Designing a Minibinder for a Streptomyces Carrier Domain Protein

The target is a carrier domain-containing protein from Streptomyces, and the sequence here may be just one domain of it. Its site is a largely helical, hydrophobic surface bordered by loops and charged residues.

Target sequence: MSQLPEQEEVSRIILEGLRDKLFLDGVTVDTNLVEPGLIDSAGFIRLFIVLEEEFDIEVTAHDLSLDRFQTVRSISEFVIAKRRRTVASESSVDAGRA

Starting binder, 82 residues: PLSREELERQIRASLDEMDPFFERLIRRQAKRGKRLSKREIRRIFADELLEHYEEYFDPENPRGYFENLMRIVARVERRLAQ

This is the structural model for those sequences.
Amino acid sequence: MSQLPEQEEVSRIILEGLRDKLFLDGVTVDTNLVEPGLIDSAGFIRLFIVLEEEFDIEVTAHDLSLDRFQTVRSISEFVIAKRRRTVASESSVDAGRA
Amino acid sequence: PLSREELERQIRASLDEMDPFFERLIRRQAKRGKRLSKREIRRIFADELLEHYEEYFDPENPRGYFENLMRIVARVERRLAQ
Repeated sequence: MSQLPEQEEVSRIILEGLRDKLFLDGVTVDTNLVEPGLIDSAGFIRLFIVLEEEFDIEVTAHDLSLDRFQTVRSISEFVIAKRRRTVASESSVDAGRA
Repeated sequence: PLSREELERQIRASLDEMDPFFERLIRRQAKRGKRLSKREIRRIFADELLEHYEEYFDPENPRGYFENLMRIVARVERRLAQ
């Protein structure tokens, strides 16, 4: 069963950010980012900036958890969930016009 | 243990890597009508890094990198809420 195109696109953008902005090669969607120490605290901040800029979301302290940021796969799920809440809210407001 | 010179270099390098984050914090606070200088943000982060430098720069505790980040971000957000 193929994954949603959105998940593949989001994961690809995050992997490109890791390569281009954090200079991490060889990372896959399932590579653990936290336990082997691949990314330090400053690196995670740069990752948050990538997420906010690429996906137009706001990452706050309440969003931060070790489970969510272990892999690109789990980060992608967080991004998609956050974007869908925003889209659903906007659609309900607009659908009642014209 | 790090010499004083090495510690200062690592803290300065870490702050420089965080500059894009500081710029975003400044922009968000400006939208809320608050003025925040990059110098003040850098000072808050420098104090936190100095207080916890062993955890921040310890390759034997990689989970500490993320936990230290969460602590720093929470402290900054509390300062900005004043």

The binder's first helix lies against target Ala42, Ile45 and Ile49, and its arginines pair with target Glu52 and Glu58. Its third helix covers target Phe44, Phe48, Ala61 and Leu64.

None of these binders has been made or assayed, so all structures and outcomes are computed predictions. Each variant changes the template, meaning the best binder so far.

1. Problem: What is the verdict on changing Tyr56 to Phe, Phe66 to Ser and Leu69 to Ile together? Solution: Predicted to be detrimental. In the template, binder Tyr56 hydrogen-bonds to the backbone of target Ala42, while binder Phe66 and Leu69 cover the hydrophobic surface around target Phe44. The variant cannot be placed reliably on the target. Trading a large ring for a small polar serine is a plausible cause, but the changes are not separated here.

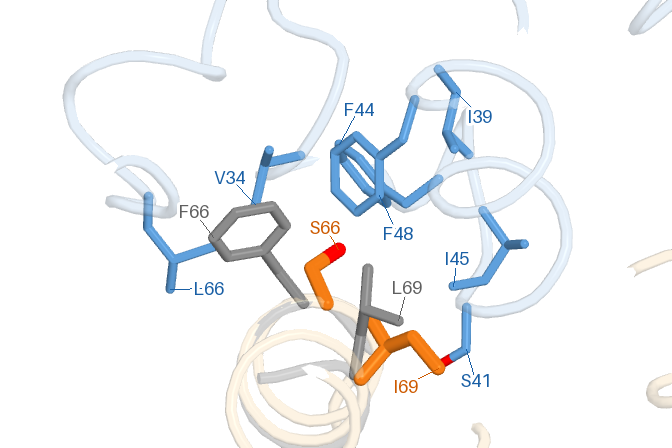
Binder Phe66 to Ser and Leu69 to Ile, with old side chains in gray, new ones in orange, and target residues including Phe44, Ile45 and Phe48 in blue. The close-ups each come from a single predicted structure, whose polar contacts are dashed; only those that persist from model to model count as bonds in the text.

2. Problem: Suppose Glu67 to Leu is introduced. What happens to binding? Solution: It is predicted to weaken. The glutamate only grazes target Leu66, and with leucine the binder's position becomes uncertain. So slight a contact does not explain the loss.

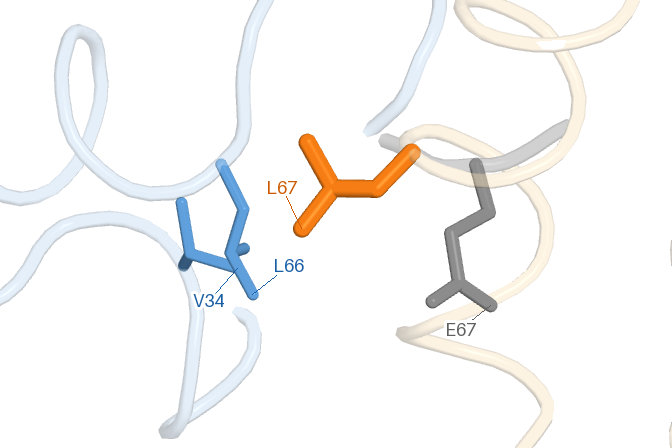
Binder Glu67 to Leu, with target Val34 and Leu66.

3. Problem: Could Gln29 to Leu boost affinity for the target? Solution: No, predicted affinity falls. This glutamine in the first helix has no lasting contact with the target, yet the variant yields no dependable complex. The contacts leave the reason open.

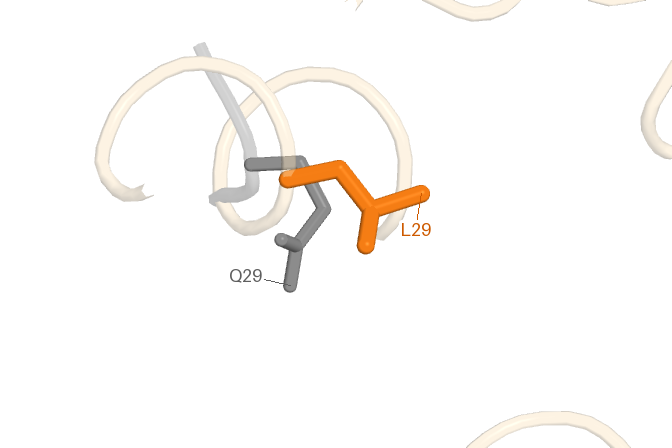
Binder Gln29 to Leu, laid onto the template's pose, with no target residue close enough to draw.

4. Problem: True or false: with Ser37 to Thr, Val73 to Met and Arg75 to Ala, the binder no longer binds as well as the template. Solution: False; it is predicted to bind far better, and becomes the template. Binder positions 37 and 75 make no steady target contact before or after. Met73, in the third helix, rests against target Ala61 and Leu64 as valine does, and elsewhere binder Glu17 gains a salt bridge to target Arg46. The longer, flexible methionine may fit this surface more snugly, though the gain belongs to the three changes together.

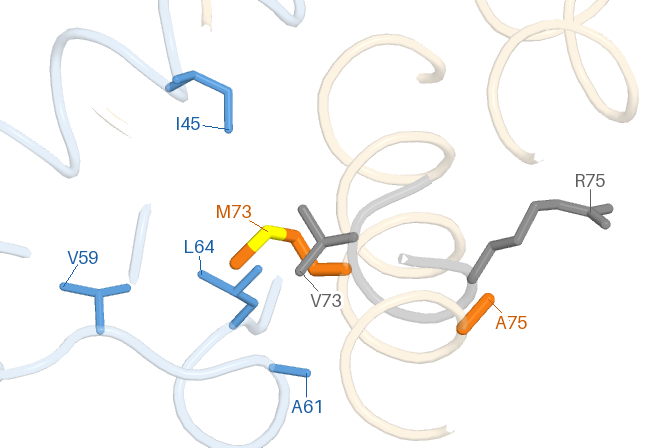
Binder Val73 to Met and Arg75 to Ala, with target Ile45, Val59, Ala61 and Leu64.

5. Problem: Would Arg24 to Ile, Arg28 to Gln and Arg63 to Ser tighten or loosen the grip on the target? Solution: Loosen it greatly, by prediction. Binder Arg24 forms salt bridges with target Glu52 and Glu53, binder Arg28 with target Glu52 and Glu58, and binder Arg63 with target Glu35. The variant has no convincing binding position, probably because its uncharged replacements cannot complement these acidic residues.

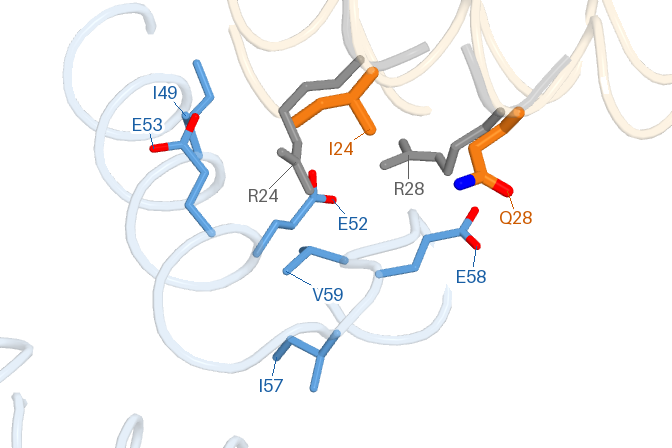
Binder Arg24 to Ile and Arg28 to Gln, laid onto the template's pose, with target Glu52, Glu53 and Glu58.

6. Problem: Is the binder worse than the template after Met70 to Phe? Solution: Yes, its computed binding is far worse. Met70, in the binder's third helix, lies against target loop residues Leu64 and Ser65. With phenylalanine, no reliable arrangement emerges. A rigid ring may be unable to follow the loop as a flexible chain does.

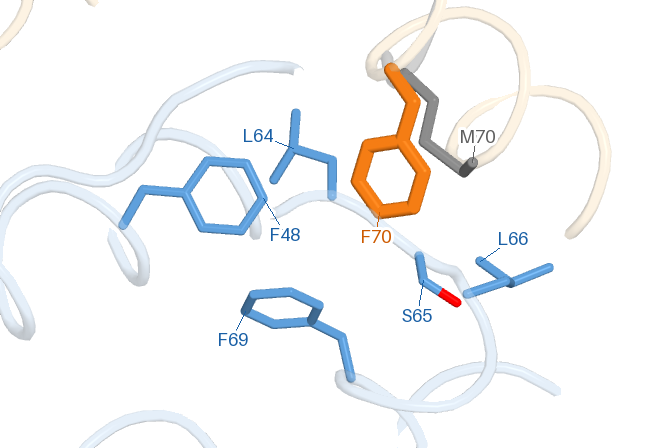
Binder Met70 to Phe, with target Phe48, Leu64, Ser65, Leu66 and Phe69.

7. Problem: What is the verdict on Tyr56 to Gly? Solution: Predicted to be beneficial, and it is carried forward. This loop tyrosine touches target Ser41, whereas glycine makes no steady contact. Elsewhere, binder Phe21 gains target Phe48 and Glu52, and binder Phe45 reaches target Ile45, although binder Phe66 loses target Phe48. A smaller, more flexible loop residue may let the helices settle more favorably.

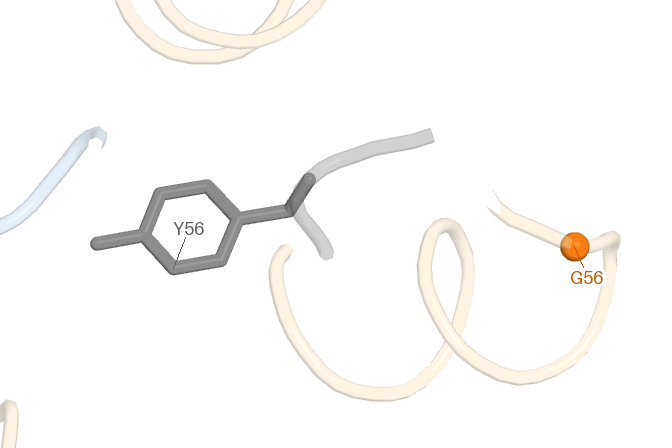
Binder Tyr56 to Gly, with the old binder laid onto the new pose and no target residue close enough to draw.

8. Problem: Suppose Phe66 to Ala is introduced. How does binding respond? Solution: It is expected to weaken sharply. From the third helix, the ring nestles among target Val34, Phe44, Leu64, Ser65, Leu66 and Phe69. The alanine variant cannot be positioned with confidence, presumably because a methyl group leaves most of this hydrophobic space empty.

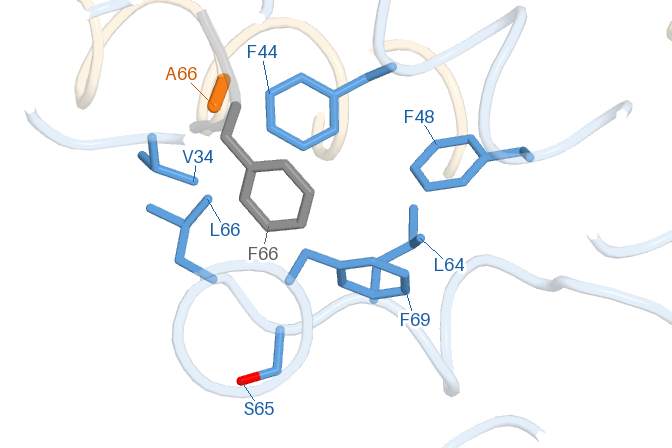
Binder Phe66 to Ala, with target residues including Val34, Phe44, Leu66 and Phe69.

9. Problem: Could Phe21 to Leu strengthen binding? Solution: No, modelled binding drops steeply. This first-helix ring spans target Ile45, Phe48, Ile49 and Glu52. Leucine keeps only the isoleucines, and binder Arg28 loses its salt bridge to target Glu58. Hydrophobic character alone seems insufficient without the ring's reach and flat face.

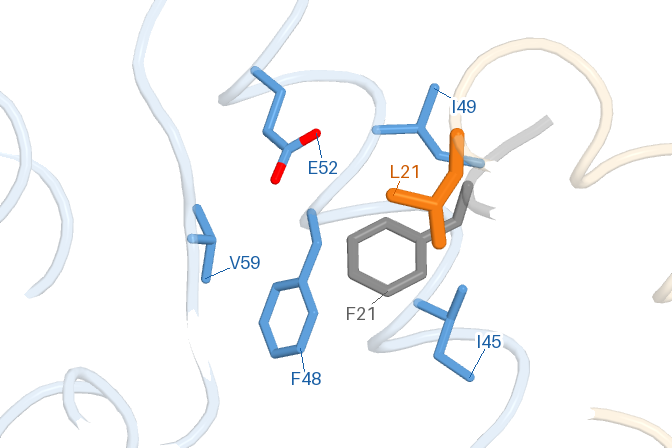
Binder Phe21 to Leu, with target Ile45, Phe48, Ile49 and Glu52.

10. Problem: True or false: with Met73 to Leu, the binder binds less well than the template. Solution: True, and the predicted loss is large. Methionine touches target Thr60, Ala61 and Leu64. Leucine gives up target Thr60 and adds target Ile45 and Phe48, which lose contact with binder Phe45 and Phe21, respectively. The branched side chain may gain its contacts at the expense of other packing.

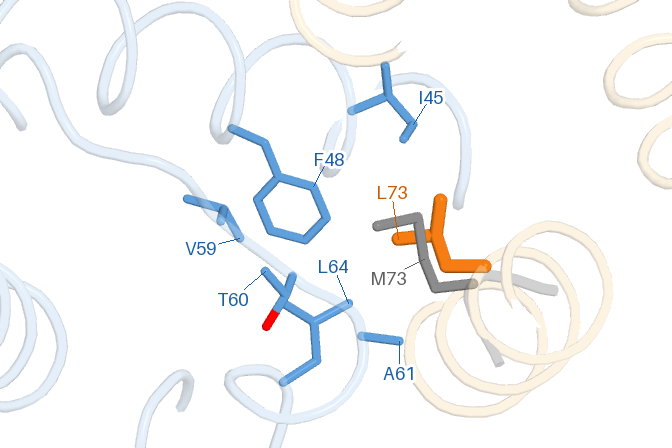
Binder Met73 to Leu, with target Ile45, Phe48, Thr60, Ala61 and Leu64.

11. Problem: Would Pro20 to Glu tighten or loosen the grip? Solution: Tighten it, according to the prediction, and this variant becomes the template. Both residues touch target Ile49, and glutamate brings a like charge near target Glu53. However, binder Arg24 gains a salt bridge to that same residue and binder Tyr65 gains packing against target Ser41 and Phe44, while some other contacts lapse. Proline disrupts helical hydrogen bonding, so replacing it may steady the first helix enough to outweigh the repulsion.

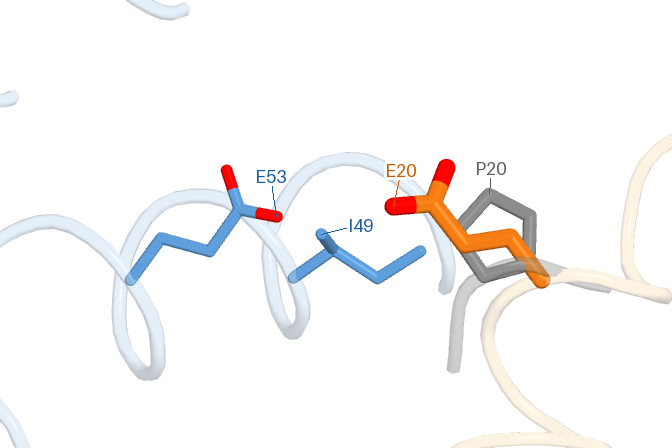
Binder Pro20 to Glu, with target Ile49 and Glu53.

12. Problem: Is the binder worse after Glu17 to Asp, Phe57 to Pro and Glu67 to Leu? Solution: Yes, it is predicted to bind far worse. The shorter binder Asp17 keeps the salt bridge to target Arg46 but no longer touches target Ala42. Binder Leu67 now packs against target Leu66, and binder loop position 57 stays out of contact. Binder Phe21 and Tyr65 both lose packing, which suggests a shifted fit that cannot be pinned on one change.

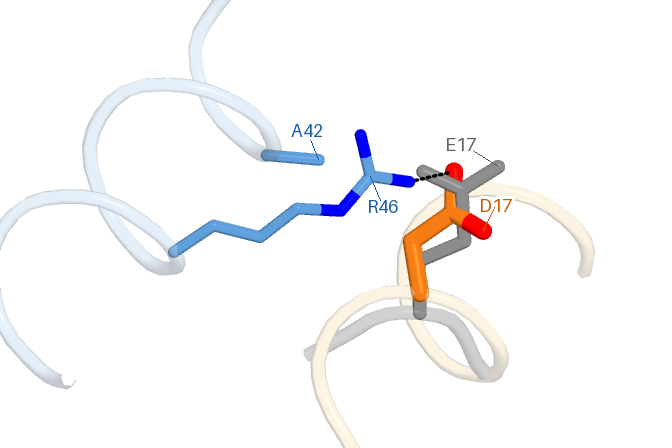
Binder Glu17 to Asp, with target Ala42 and Arg46.

13. Problem: What is the verdict on Arg35 to Pro? Solution: Computed to be detrimental. Neither residue at this loop position holds a contact with the target. Binder Met18 and Tyr65 lose touch with target Ser41, while binder Pro62 and Arg63 gain contacts. Proline may reshape the loop and shift the helices, but the evidence is indirect.

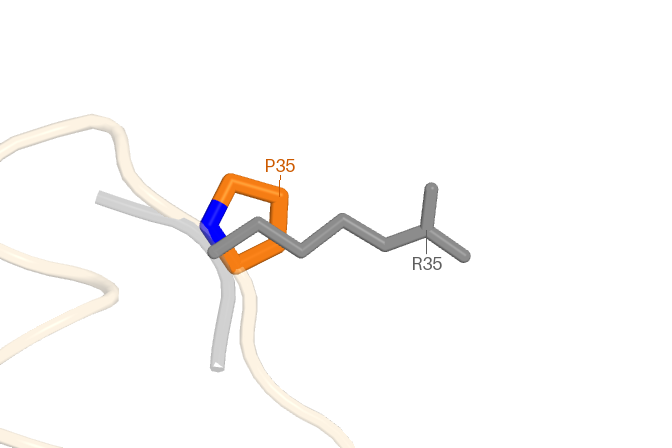
Binder Arg35 to Pro, with the old binder laid onto the new pose and no target residue close enough to draw.

14. Problem: Suppose Arg24 to Phe is introduced. What happens to binding? Solution: It is predicted to weaken greatly. The arginine lies along target Ile49 and pairs with target Glu52 and Glu53. Phenylalanine offers a hydrophobic surface without the charge, and the variant finds no trustworthy placement. Together with the earlier variant carrying isoleucine here, this suggests that the positive charge matters.

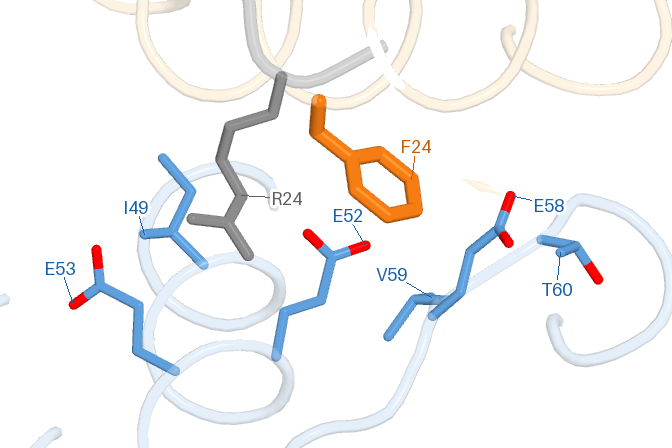
Binder Arg24 to Phe, laid onto the template's pose, with target Ile49, Glu52 and Glu53.

15. Problem: Could Phe66 to Val, Glu67 to Leu and Met70 to Phe boost affinity? Solution: No, predicted affinity is much lower. Binder Val66 lets go of target Phe48, Leu64, Ser65 and Phe69. Binder Phe70 extends to target Leu66 and Phe69, and binder Leu67 also meets target Leu66. A ring one helical turn away apparently cannot stand in for the original, and binder Met18 and Phe21 lose contacts too.

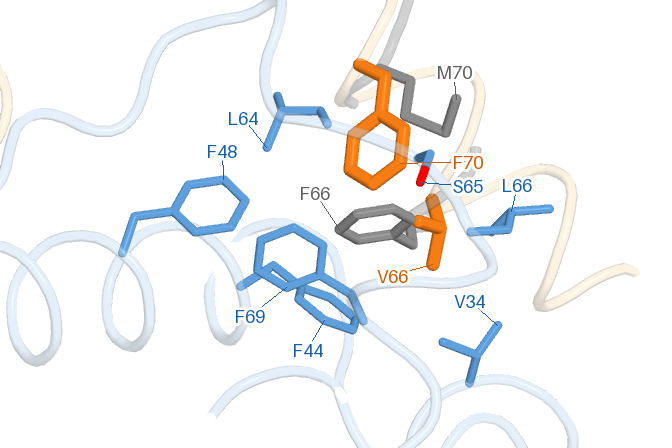
Binder Phe66 to Val and Met70 to Phe, with target residues including Phe44, Phe48, Leu64 and Phe69.

16. Problem: True or false: with Phe21 to Trp, Met70 to His and Met73 to Tyr, the binder no longer matches the template. Solution: True; modelled binding is far weaker. Binder Trp21 keeps target Ile45 but loses target Phe48 and Ile49. Binder His70 merely brushes target Ala61 and Leu64, while binder Tyr73 spreads onto target Phe48, Val59 and Thr60. The new rings may crowd the interface, though their separate effects are unknown.

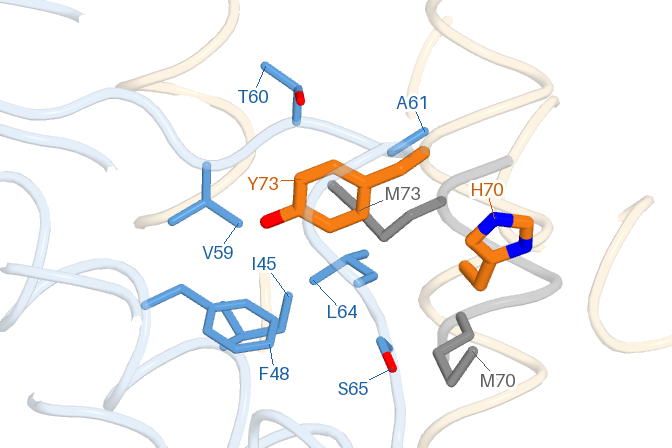
Binder Met73 to Tyr and Met70 to His, with target residues including Phe48, Val59, Ala61 and Leu64.

The best design overall is variant 11, predicted to bind far better than the start, with a confidently modelled interface. It carries Pro20 to Glu, Ser37 to Thr, Tyr56 to Gly, Val73 to Met and Arg75 to Ala.

Final sequence: PLSREELERQIRASLDEMDEFFERLIRRQAKRGKRLTKREIRRIFADELLEHYEEGFDPENPRGYFENLMRIMAAVERRLAQ

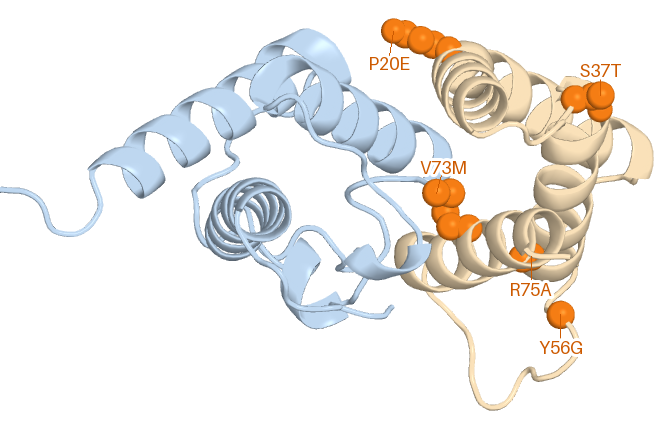
The whole final complex, with the target in pale blue, the binder in pale orange, and side chains that differ from the start as orange spheres.

For this target, the predictions favor a closely fitted hydrophobic center with a positively charged edge. Phenylalanine suits binder position 21, against target Ile45, Phe48 and Ile49, and binder position 66, among target Val34, Phe44, Leu66 and Phe69. Binder Met18, Tyr65 and Leu69 complete this surface, and flexible methionines suit binder positions 70 and 73 beside target Leu64. At the edge, binder Arg24 has the clearest support, joining binder Arg28 and Arg32 opposite target Glu52, Glu53 and Glu58. Binder Glu17 supplies the reverse pairing with target Arg46.

Within the binder, the predictions also prefer glycine over tyrosine at 56 and glutamate over proline at 20. They disfavor shrinking the central phenylalanines, removing the interface arginines, and placing a ring at 70 or leucine at 73. Leucine at 29 or 67 and proline at 35 also lower predicted binding, so even positions with little or no target contact deserve care.